The starting design was a 72-residue minibinder modelled against the ribonuclease VapC from Methylococcaceae. All the structures and binding outcomes described here came from computation, and none was measured in an experiment.

Target sequence: MIIADTGFWVALFNPRDTHHQKVRAYALTINEPLITTLPVVTEVCYLLQKRCHPLKSVSFLNGQRAGLFSLFTISESHLPRIAKFMTQYADLPMDLADASLVLLAEELGHGRILSTDRRDFHTYRWKNHQPFTNLLEQELTK

Starting binder sequence: SLTFEEYERLLDRLEEAFDSNGAADNSTMFRAFLEIERFLDDVIRSRSSGTTTTTDDDDDDEIEEALRRFRR

The predicted pose of the binder on its target:
């Protein structure tokens, strides 16, 4: 499974996003399931409604029904770990959505991610020292 | 000409095709869904549309082609 962040989803669903064409072209080459978290979904829905149209947020949720992504469930037992991540990266800062993806990388045992944010996921570490691998990075620099 | 009811119908057809075939490859599923997303973009743009029905026929053909690829 490949982790997908807010920026990836917004770029994919918003045809006016700066990265839309590159992200769409890359998405058509993916042969693995995508996975994300509910904090990311919440943020995507907010941004699509704000920047596009409320029905684009509905369409994103319908993508889950169509098998475009799976959700990793965050429970109350995960909150202490998330708080530690946000404390560690307080100077950036790290938001809840980003922290949830660091947690997800720990659960999956890898840091393979699709992100339009070339700085923050280059900085974050999972399992204390493991880097993220942004599979989208070459497309974003072209 | 274009309606949200038509969008919902196409999404239901995509879901039925996916459920009936089981595990389709992600590339085919992404392509079919992204064609339905383009249709939704057109519905949003044409909210004040007149009586023209030509767009519906063209959009249906593109979506039918995507669904045929999904079933393969």
């Amino acid at each position: 499974m490949i982790i997908a962040d807010t920026g990836f989803w917004v770029a994919l669903f918003n045809p006016r996003d700066t990265h839309h064409q590159k992200v769409r072209a890359y998405a058509l080459t993916i042969n693995e399931p995508l996975i994300t978290t509910l904090p990311v979904v919440t943020e995507v829905c907010y941004l699509l409604q704000k920047r596009c149209h409320p029905l684009k947020s509905v369409s994103f949720l319908n993508g889950q029904r169509a098998g475009l992504f799976s959700l990793f469930t965050i429970s109350e037992s995960h909150l202490p770990r998330i708080a530690k991540f946000m404390t560690q990266y307080a100077d950036l800062p790290m938001d809840l959505a980003d922290a949830s993806l660091v947690l997800l990388a720990e659960e999956l045992g890898h840091g393979r991610i699709l992100s339009t944010d070339r700085r923050d996921f280059h900085t974050y570490r999972w399992k204390n020292h493991q880097p993220f691998t942004n599979l989208l990075e070459q497309e974003l620099t072209k | 000409s274009l309606t949200f009811e038509e969008y919902e119908r196409l999404l239901d057809r995509l879901e039925e095709a996916f459920d009936s075939n089981g595990a389709a490859d992600n590339s085919t599923m992404f392509r079919a869904f992204l064609e339905i997303e383009r249709f939704l973009d057109d519905v949003i743009r044409s909210r004040s549309s007149g009586t023209t029905t030509t767009t519906d026929d063209d959009d249906d053909d593109e979506i039918e082609e995507a669904l045929r690829r999904f079933r393969r």

The binder lay against the target with two helices joined by a loop. On the first helix, Phe4, Tyr7 and Leu11 met the target's Leu55, Ser59 and Asn62, while Asp12 and Glu15 formed salt bridges with the target's Arg65. On the second, Met29, Phe30, Phe33 and Leu34 covered a largely nonpolar surface that included the target's Leu12, Phe13, Leu28, Ala66 and Leu68. Farther along, the binder's Glu35 paired with the target's Arg24, and its Glu37 and Asp41 with the target's Lys56.

The first round tried L40P, in the second helix, and the edit was predicted to be harmful. The binder's Leu40 had only grazed the target's Leu55, Lys56 and Ser59, yet with proline there the binder could not be placed with confidence. Proline has no backbone amide hydrogen and tends to kink a helix, so it probably disturbed the segment that presents Glu37 and Asp41 to the target. The starting design was kept.

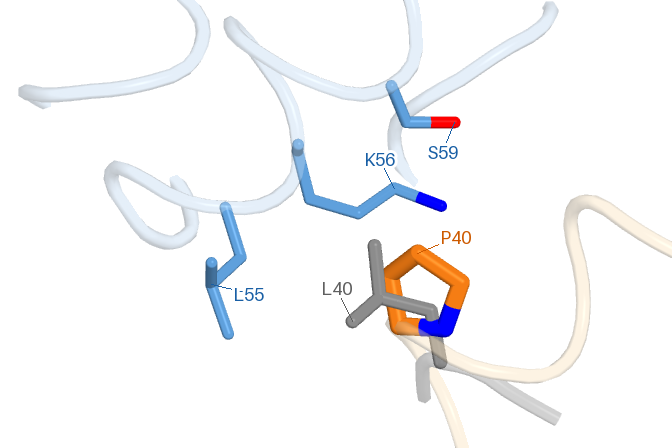
L40P beside the target's Leu55, Lys56 and Ser59, with the old side chain in gray, the new one in orange and target residues in blue. Dashes in these pictures mark polar contacts in a single prediction; the text follows the consensus of the predictions, so the two can differ.

Round 2 made S27R, near the beginning of the second helix, which was predicted to be neutral. Ser27 had brushed the target's Ile30 and Asn31, and the longer arginine extended that light contact to the target's Leu28 without forming anything firm. The position seemed to have room for a large side chain but to gain little from it, and the edit was not carried forward.

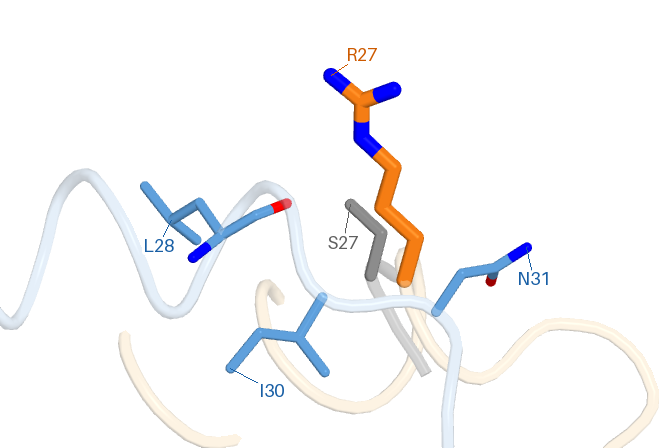
S27R with the target's Leu28, Ile30 and Asn31.

For D25L, made in the binder's loop in round 3, the predicted effect was positive. Asp25 had made no lasting contact, whereas leucine lightly touched the target's Asn31, Glu32, Gly67 and Leu68. Elsewhere, the binder's Phe18 settled against the target's Ala66, and the backbone of its Ser27 hydrogen-bonded to the target's Asn31. Removing a negative charge near the target's Glu32 may have let this end of the binder sit closer. This became the best design so far.

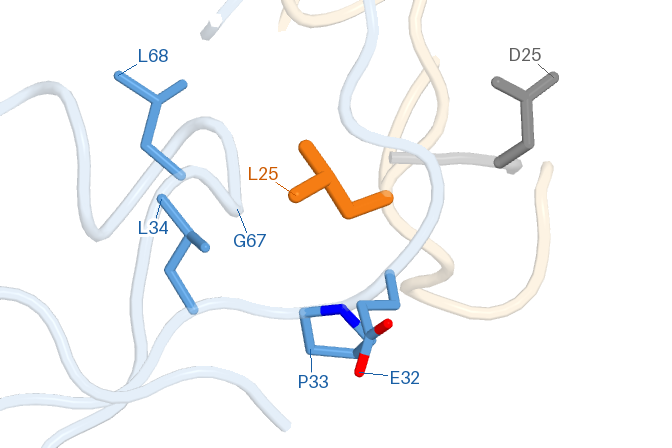
D25L with the target's Glu32, Pro33, Leu34, Gly67 and Leu68, the old binder laid onto the new pose.

Round 4 combined L25F/S27R/M29F/L40W, and the set was predicted to be beneficial. Phe25 lay along the target's loop from Ile30 to Pro33, a much fuller contact than leucine had made. Arg27 gave up the backbone hydrogen bond to the target's Asn31, but bonded to the backbone of the target's Leu28 and rested on its Thr29. Phe29 and Trp40 remained as peripheral as the residues they replaced.

Away from the edits, the binder's Glu8 gained a salt bridge with the target's Arg65, and its Arg31 a hydrogen bond to the backbone of the target's Leu28. The binder's Phe30 and Leu34 came away from the target's Leu12 and Leu28, respectively. The new contacts at positions 25 and 27 were plausible sources of the gain, but this round could not separate them. All four edits were carried forward.

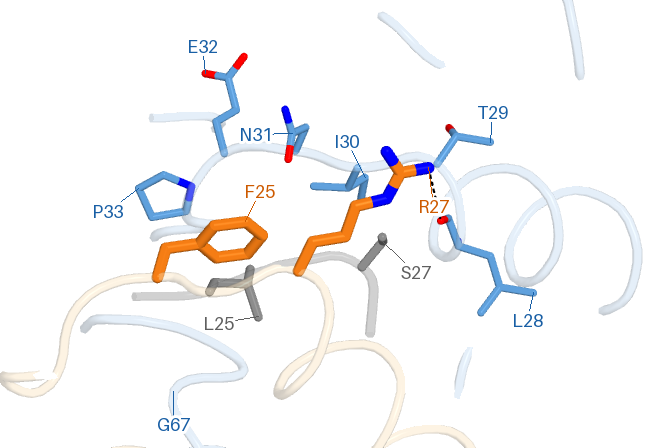
L25F and S27R with the target's Leu28 through Pro33 and Gly67.

L34H followed in round 5, in the middle of the second helix, and was predicted to be strongly deleterious. The binder's Leu34 had sat against the target's Leu12 and shared a backbone hydrogen bond with the target's Arg24. With histidine, no reliable binding arrangement emerged. A polar, rigid ring is probably a poor substitute for leucine on this greasy surface, where its nitrogens could lose water without finding partners. Leucine stayed.

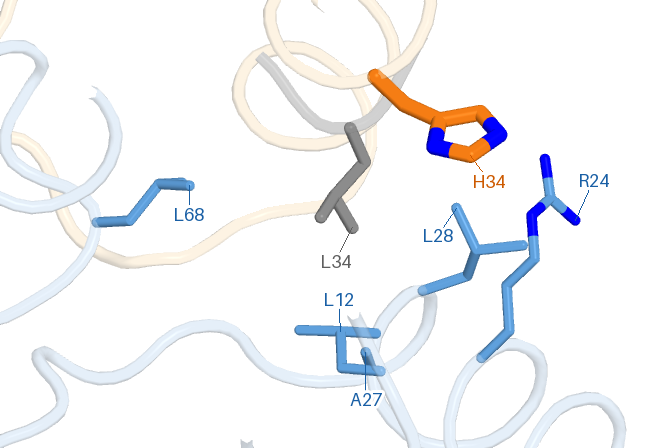
L34H with the target's Leu12, Arg24, Ala27, Leu28 and Leu68.

In round 6 the edits were R31E/L34H, and their predicted effect was strongly negative. The binder's Arg31 had lain against the target's Leu28 and hydrogen-bonded to its backbone. Glutamate cannot donate such a bond, and the variant's placement became uncertain. Because L34H had done comparable damage alone, the round said little about Glu31 itself. Neither edit was kept.

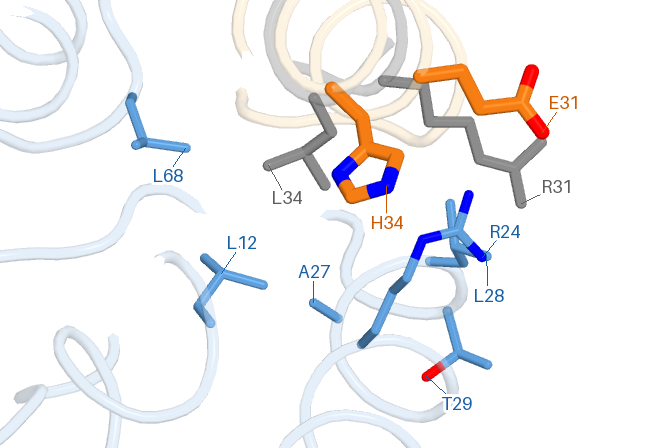
L34H and R31E with the target's Leu12, Arg24, Ala27, Leu28, Thr29 and Leu68.

Round 7 tested F25Q, which was predicted to be very harmful compared with the best design so far. Where the phenyl ring had covered the target's Ile30, Asn31, Glu32 and Pro33, glutamine held on to nothing. Although that target loop is partly polar, it apparently offered a surface to lie against more than a site for a flexible amide to hydrogen-bond. The edit was dropped.

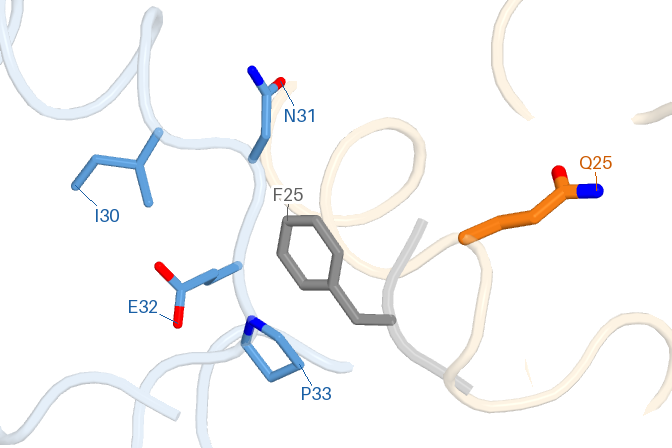
F25Q with the target's Ile30, Asn31, Glu32 and Pro33.

With F25L in round 8, the predicted effect was negative by a wide margin. The ring's contact with the target's loop was given up, and the binder no longer had a well-defined position. Leucine here had improved on aspartate in round 3, but the binder had since acquired Arg27, Phe29 and Trp40. In that setting, nonpolar character alone seemed insufficient, perhaps because the arrangement now relied on a broad, flat ring. Phe25 was retained.

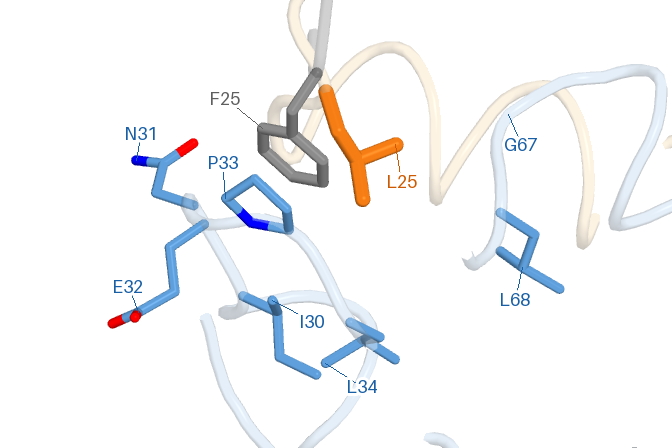
F25L with the target's Ile30 through Leu34, Gly67 and Leu68.

Round 9 moved to the first helix with F18S, an edit predicted to be highly deleterious. Phe18 had covered the target's Ala66 and Gly67, while serine merely skimmed the target's Asn31. The losses spread along the helix: the binder's Tyr7 lost its hydrogen bond to the target's Asn62, Glu8 its salt bridge to the target's Arg65, and Leu14 its contact with the target's Ala66. Alanine and glycine leave a shallow surface that a large ring can cover, and Phe18 probably anchored the helix there. The best design so far was unchanged.

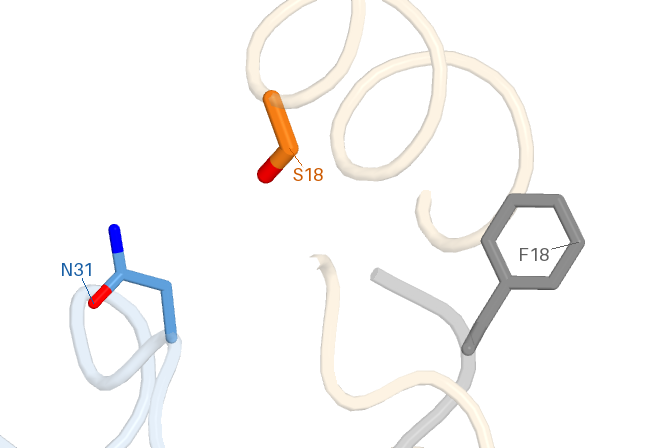
F18S with the target's Asn31, the old binder laid onto the new pose.

F25K, in round 10, was predicted to be severely harmful. Lysine might in principle have paired with the target's Glu32, but the model gave no dependable placement for the complex. Like the glutamine and leucine results, this suggested that the ring's flat face against the target's Ile30 to Pro33 was hard to replace. The variant was set aside.

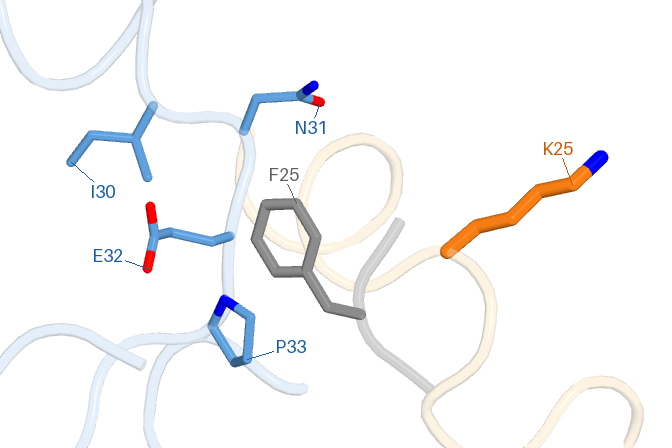
F25K with the target's Ile30, Asn31, Glu32 and Pro33, the variant laid onto the earlier design's pose.

Round 11 brought together Y7G/D12Q/F25V/S48A, and the combination was predicted to be deleterious. Gly7 could not keep tyrosine's hydrogen bond to the target's Asn62, and Gln12 lost aspartate's salt bridge to the target's Arg65. Val25 reached only Glu32 and Pro33 of the target's loop, and Ala48 lost a faint contact with the target's His53.

The binder's Arg27 gained backbone hydrogen bonds with the target's Ile30 and Asn31, and its Glu15 met the target's Ala66, but its Phe18, Arg31 and Phe33 each lost an interaction. No single edit could be blamed, and the contacts did not explain why this set cost less than the lone substitutions of Phe25. None of it was carried forward.

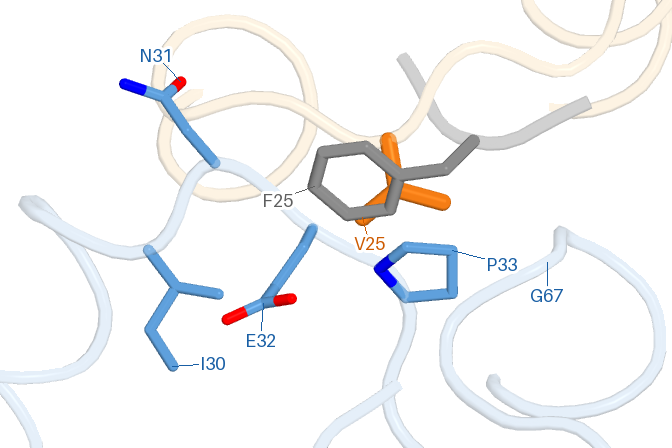
F25V with the target's Ile30, Asn31, Glu32, Pro33 and Gly67.

The pair E15I/W40L, in round 12, was predicted to be helpful. Glu15, on the first helix, had both leaned on the target's Arg65 and formed a salt bridge with it. Isoleucine kept the nonpolar contact and extended it to the target's Ala66. Leu40, restored to its starting identity, only skirted the target's Leu55, Lys56 and Ser59. The binder's Leu34 regained the target's Leu28, its Arg38 came against the target's Arg24, and its Tyr7 switched hydrogen-bond partners from the target's Asn62 to Ser59.

The binder's Glu8 and Asp12 also lost their salt bridges to the target's Arg65. Exposed ion pairs often contribute little because water competes for them, so nonpolar contact with the arginine's stalk may have served better, though the share owed to each edit was unresolved. Both entered the best design so far.

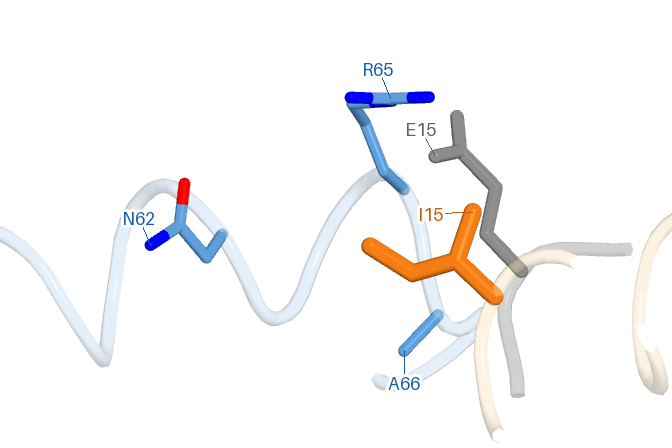
E15I with the target's Asn62, Arg65 and Ala66.

Round 13 introduced F25L/F33V/E35V/L40K, with a strongly negative predicted effect. The edits removed the ring on the target's loop, shrank the side chain facing the target's Phe13, Gly63, Ala66 and Leu68, and took away the acid paired with the target's Arg24. They also put a positive charge near the target's Lys56. No trustworthy complex resulted. F25L had been very costly alone in round 8, so the other three edits could not be judged, and all were discarded.

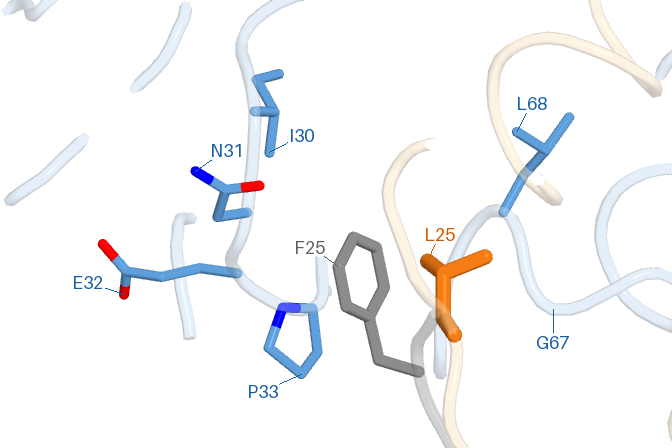
F25L with the target's Ile30, Asn31, Glu32, Pro33, Gly67 and Leu68.

In round 14, F33L in the second helix was predicted to be beneficial. Leucine kept the contacts with the target's Gly63, Ala66 and Leu68 but no longer reached the target's Phe13. The binder's Glu37 gained a backbone hydrogen bond with the target's Lys56, and its Tyr7 now rested against the target's Ser59 instead of hydrogen-bonding to it. The ring may have been a little bulky for this spot, with leucine letting the helices seat more comfortably. The edit was carried forward.

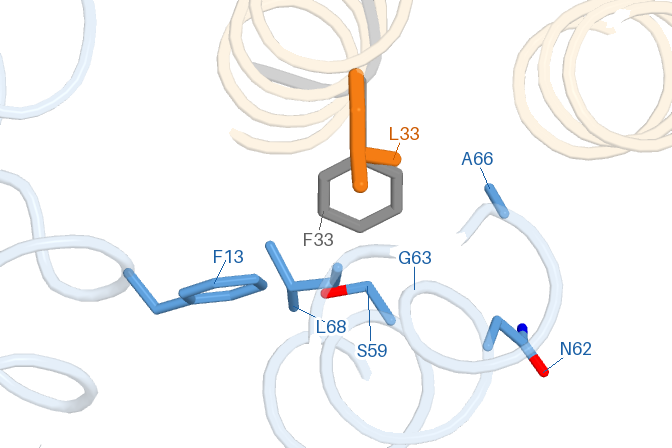
F33L with the target's Phe13, Ser59, Asn62, Gly63, Ala66 and Leu68.

Round 15 applied L34H to this updated design, and it was predicted to be very harmful. The binder's Leu34 by then nestled among the target's Leu12, Ala27 and Leu28, and histidine again left the binding position unresolved. The same result in a different background strengthened the inference that this site needed a nonpolar side chain. Leucine remained in place.

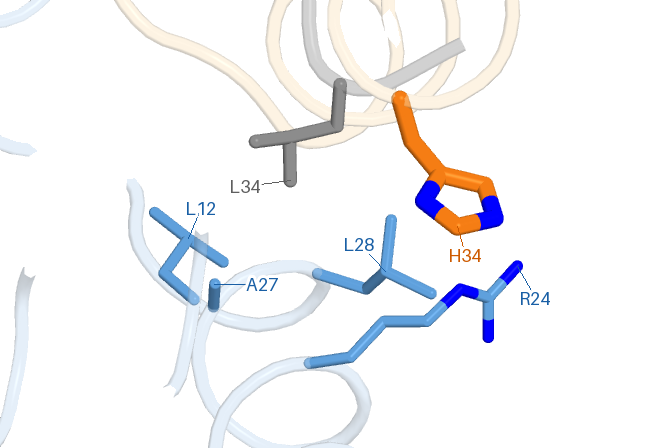
L34H with the target's Leu12, Arg24, Ala27 and Leu28.

A23L, in round 16, was predicted to be harmless, though without benefit. Neither alanine nor leucine at this position in the binder's loop engaged the target. Unlike nearby position 25, it seemed to offer a larger nonpolar group nothing to lie against, and the edit was not adopted.

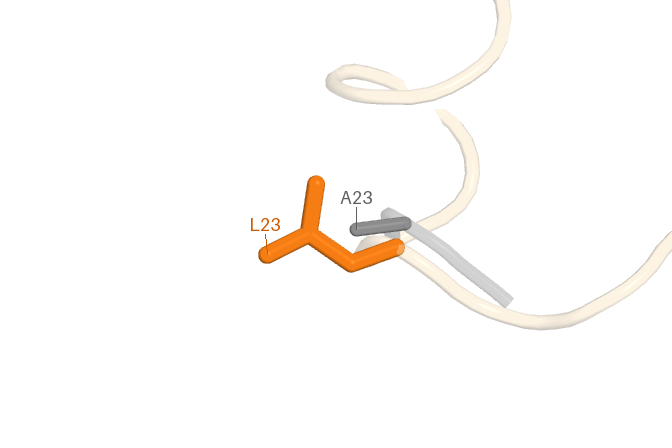
A23L, with no target residue close enough to be drawn.

Round 17 paired L34H/E37S, which was predicted to be strongly deleterious. Besides replacing the leucine on the target's Leu12, Ala27 and Leu28, it shortened the binder's Glu37, which had touched the target's Phe13, hydrogen-bonded to its Ser59 and formed a salt bridge with its Lys56. The variant could not be positioned reliably. Serine could not supply that ion pair, but L34H alone was enough to account for the outcome. Both edits were rejected.

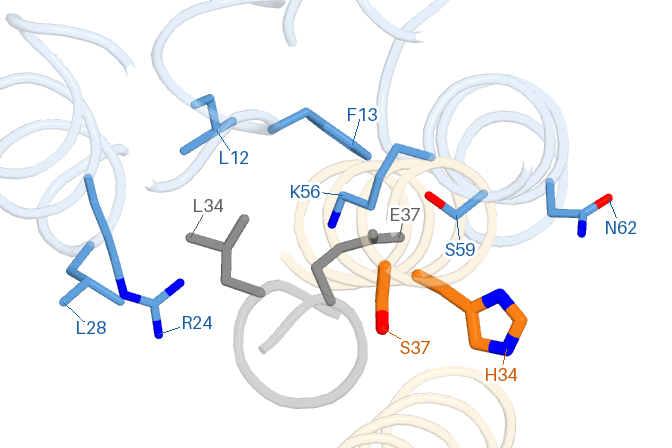
L34H/E37S with the target's Leu12, Phe13, Arg24, Leu28, Lys56, Ser59 and Asn62, the variant laid onto the earlier design's pose.

The best design overall was the one from round 14, which differed from the start by E15I/D25F/S27R/M29F/F33L. It was predicted to be far better than the starting design, and its interface was modelled with confidence.

Final binder sequence: SLTFEEYERLLDRLIEAFDSNGAAFNRTFFRALLEIERFLDDVIRSRSSGTTTTTDDDDDDEIEEALRRFRR

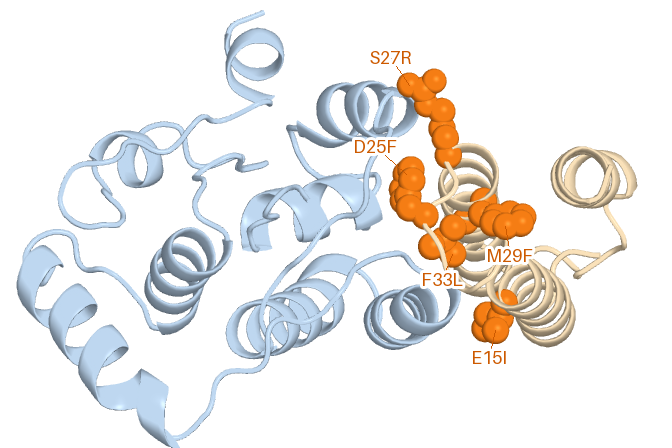
The whole final complex, with the target in pale blue, the binder in pale orange and the side chains that differ from the start as orange spheres.

For this target, the predictions favored nonpolar side chains matched in size and shape to each patch. The clearest preferences in the binder were an aromatic ring at position 25 along the target's Ile30 to Pro33, a large side chain such as Phe18 over the target's Ala66 and Gly67, and leucine at position 34 against the target's Leu12, Ala27 and Leu28. At position 33, facing the target's Gly63, Ala66 and Leu68, leucine was preferred to phenylalanine. Ile15 beside the target's Arg65 and Ala66 fitted the nonpolar pattern, although it was never tested alone.

The favored model also kept the binder's Phe30 on the nonpolar surface, Arg31 bonded to the backbone of the target's Leu28, Glu35 paired with the target's Arg24, and Glu37 and Asp41 paired with the target's Lys56. Their individual contributions were not isolated, and salt bridges to the target's Arg65 appeared dispensable. The predictions argued against histidine at binder position 34, serine at 18, proline in the helix at 40, and exchanging the ring at 25 for a smaller, polar or charged side chain, while added bulk alone at 23 or 27 brought no predicted gain.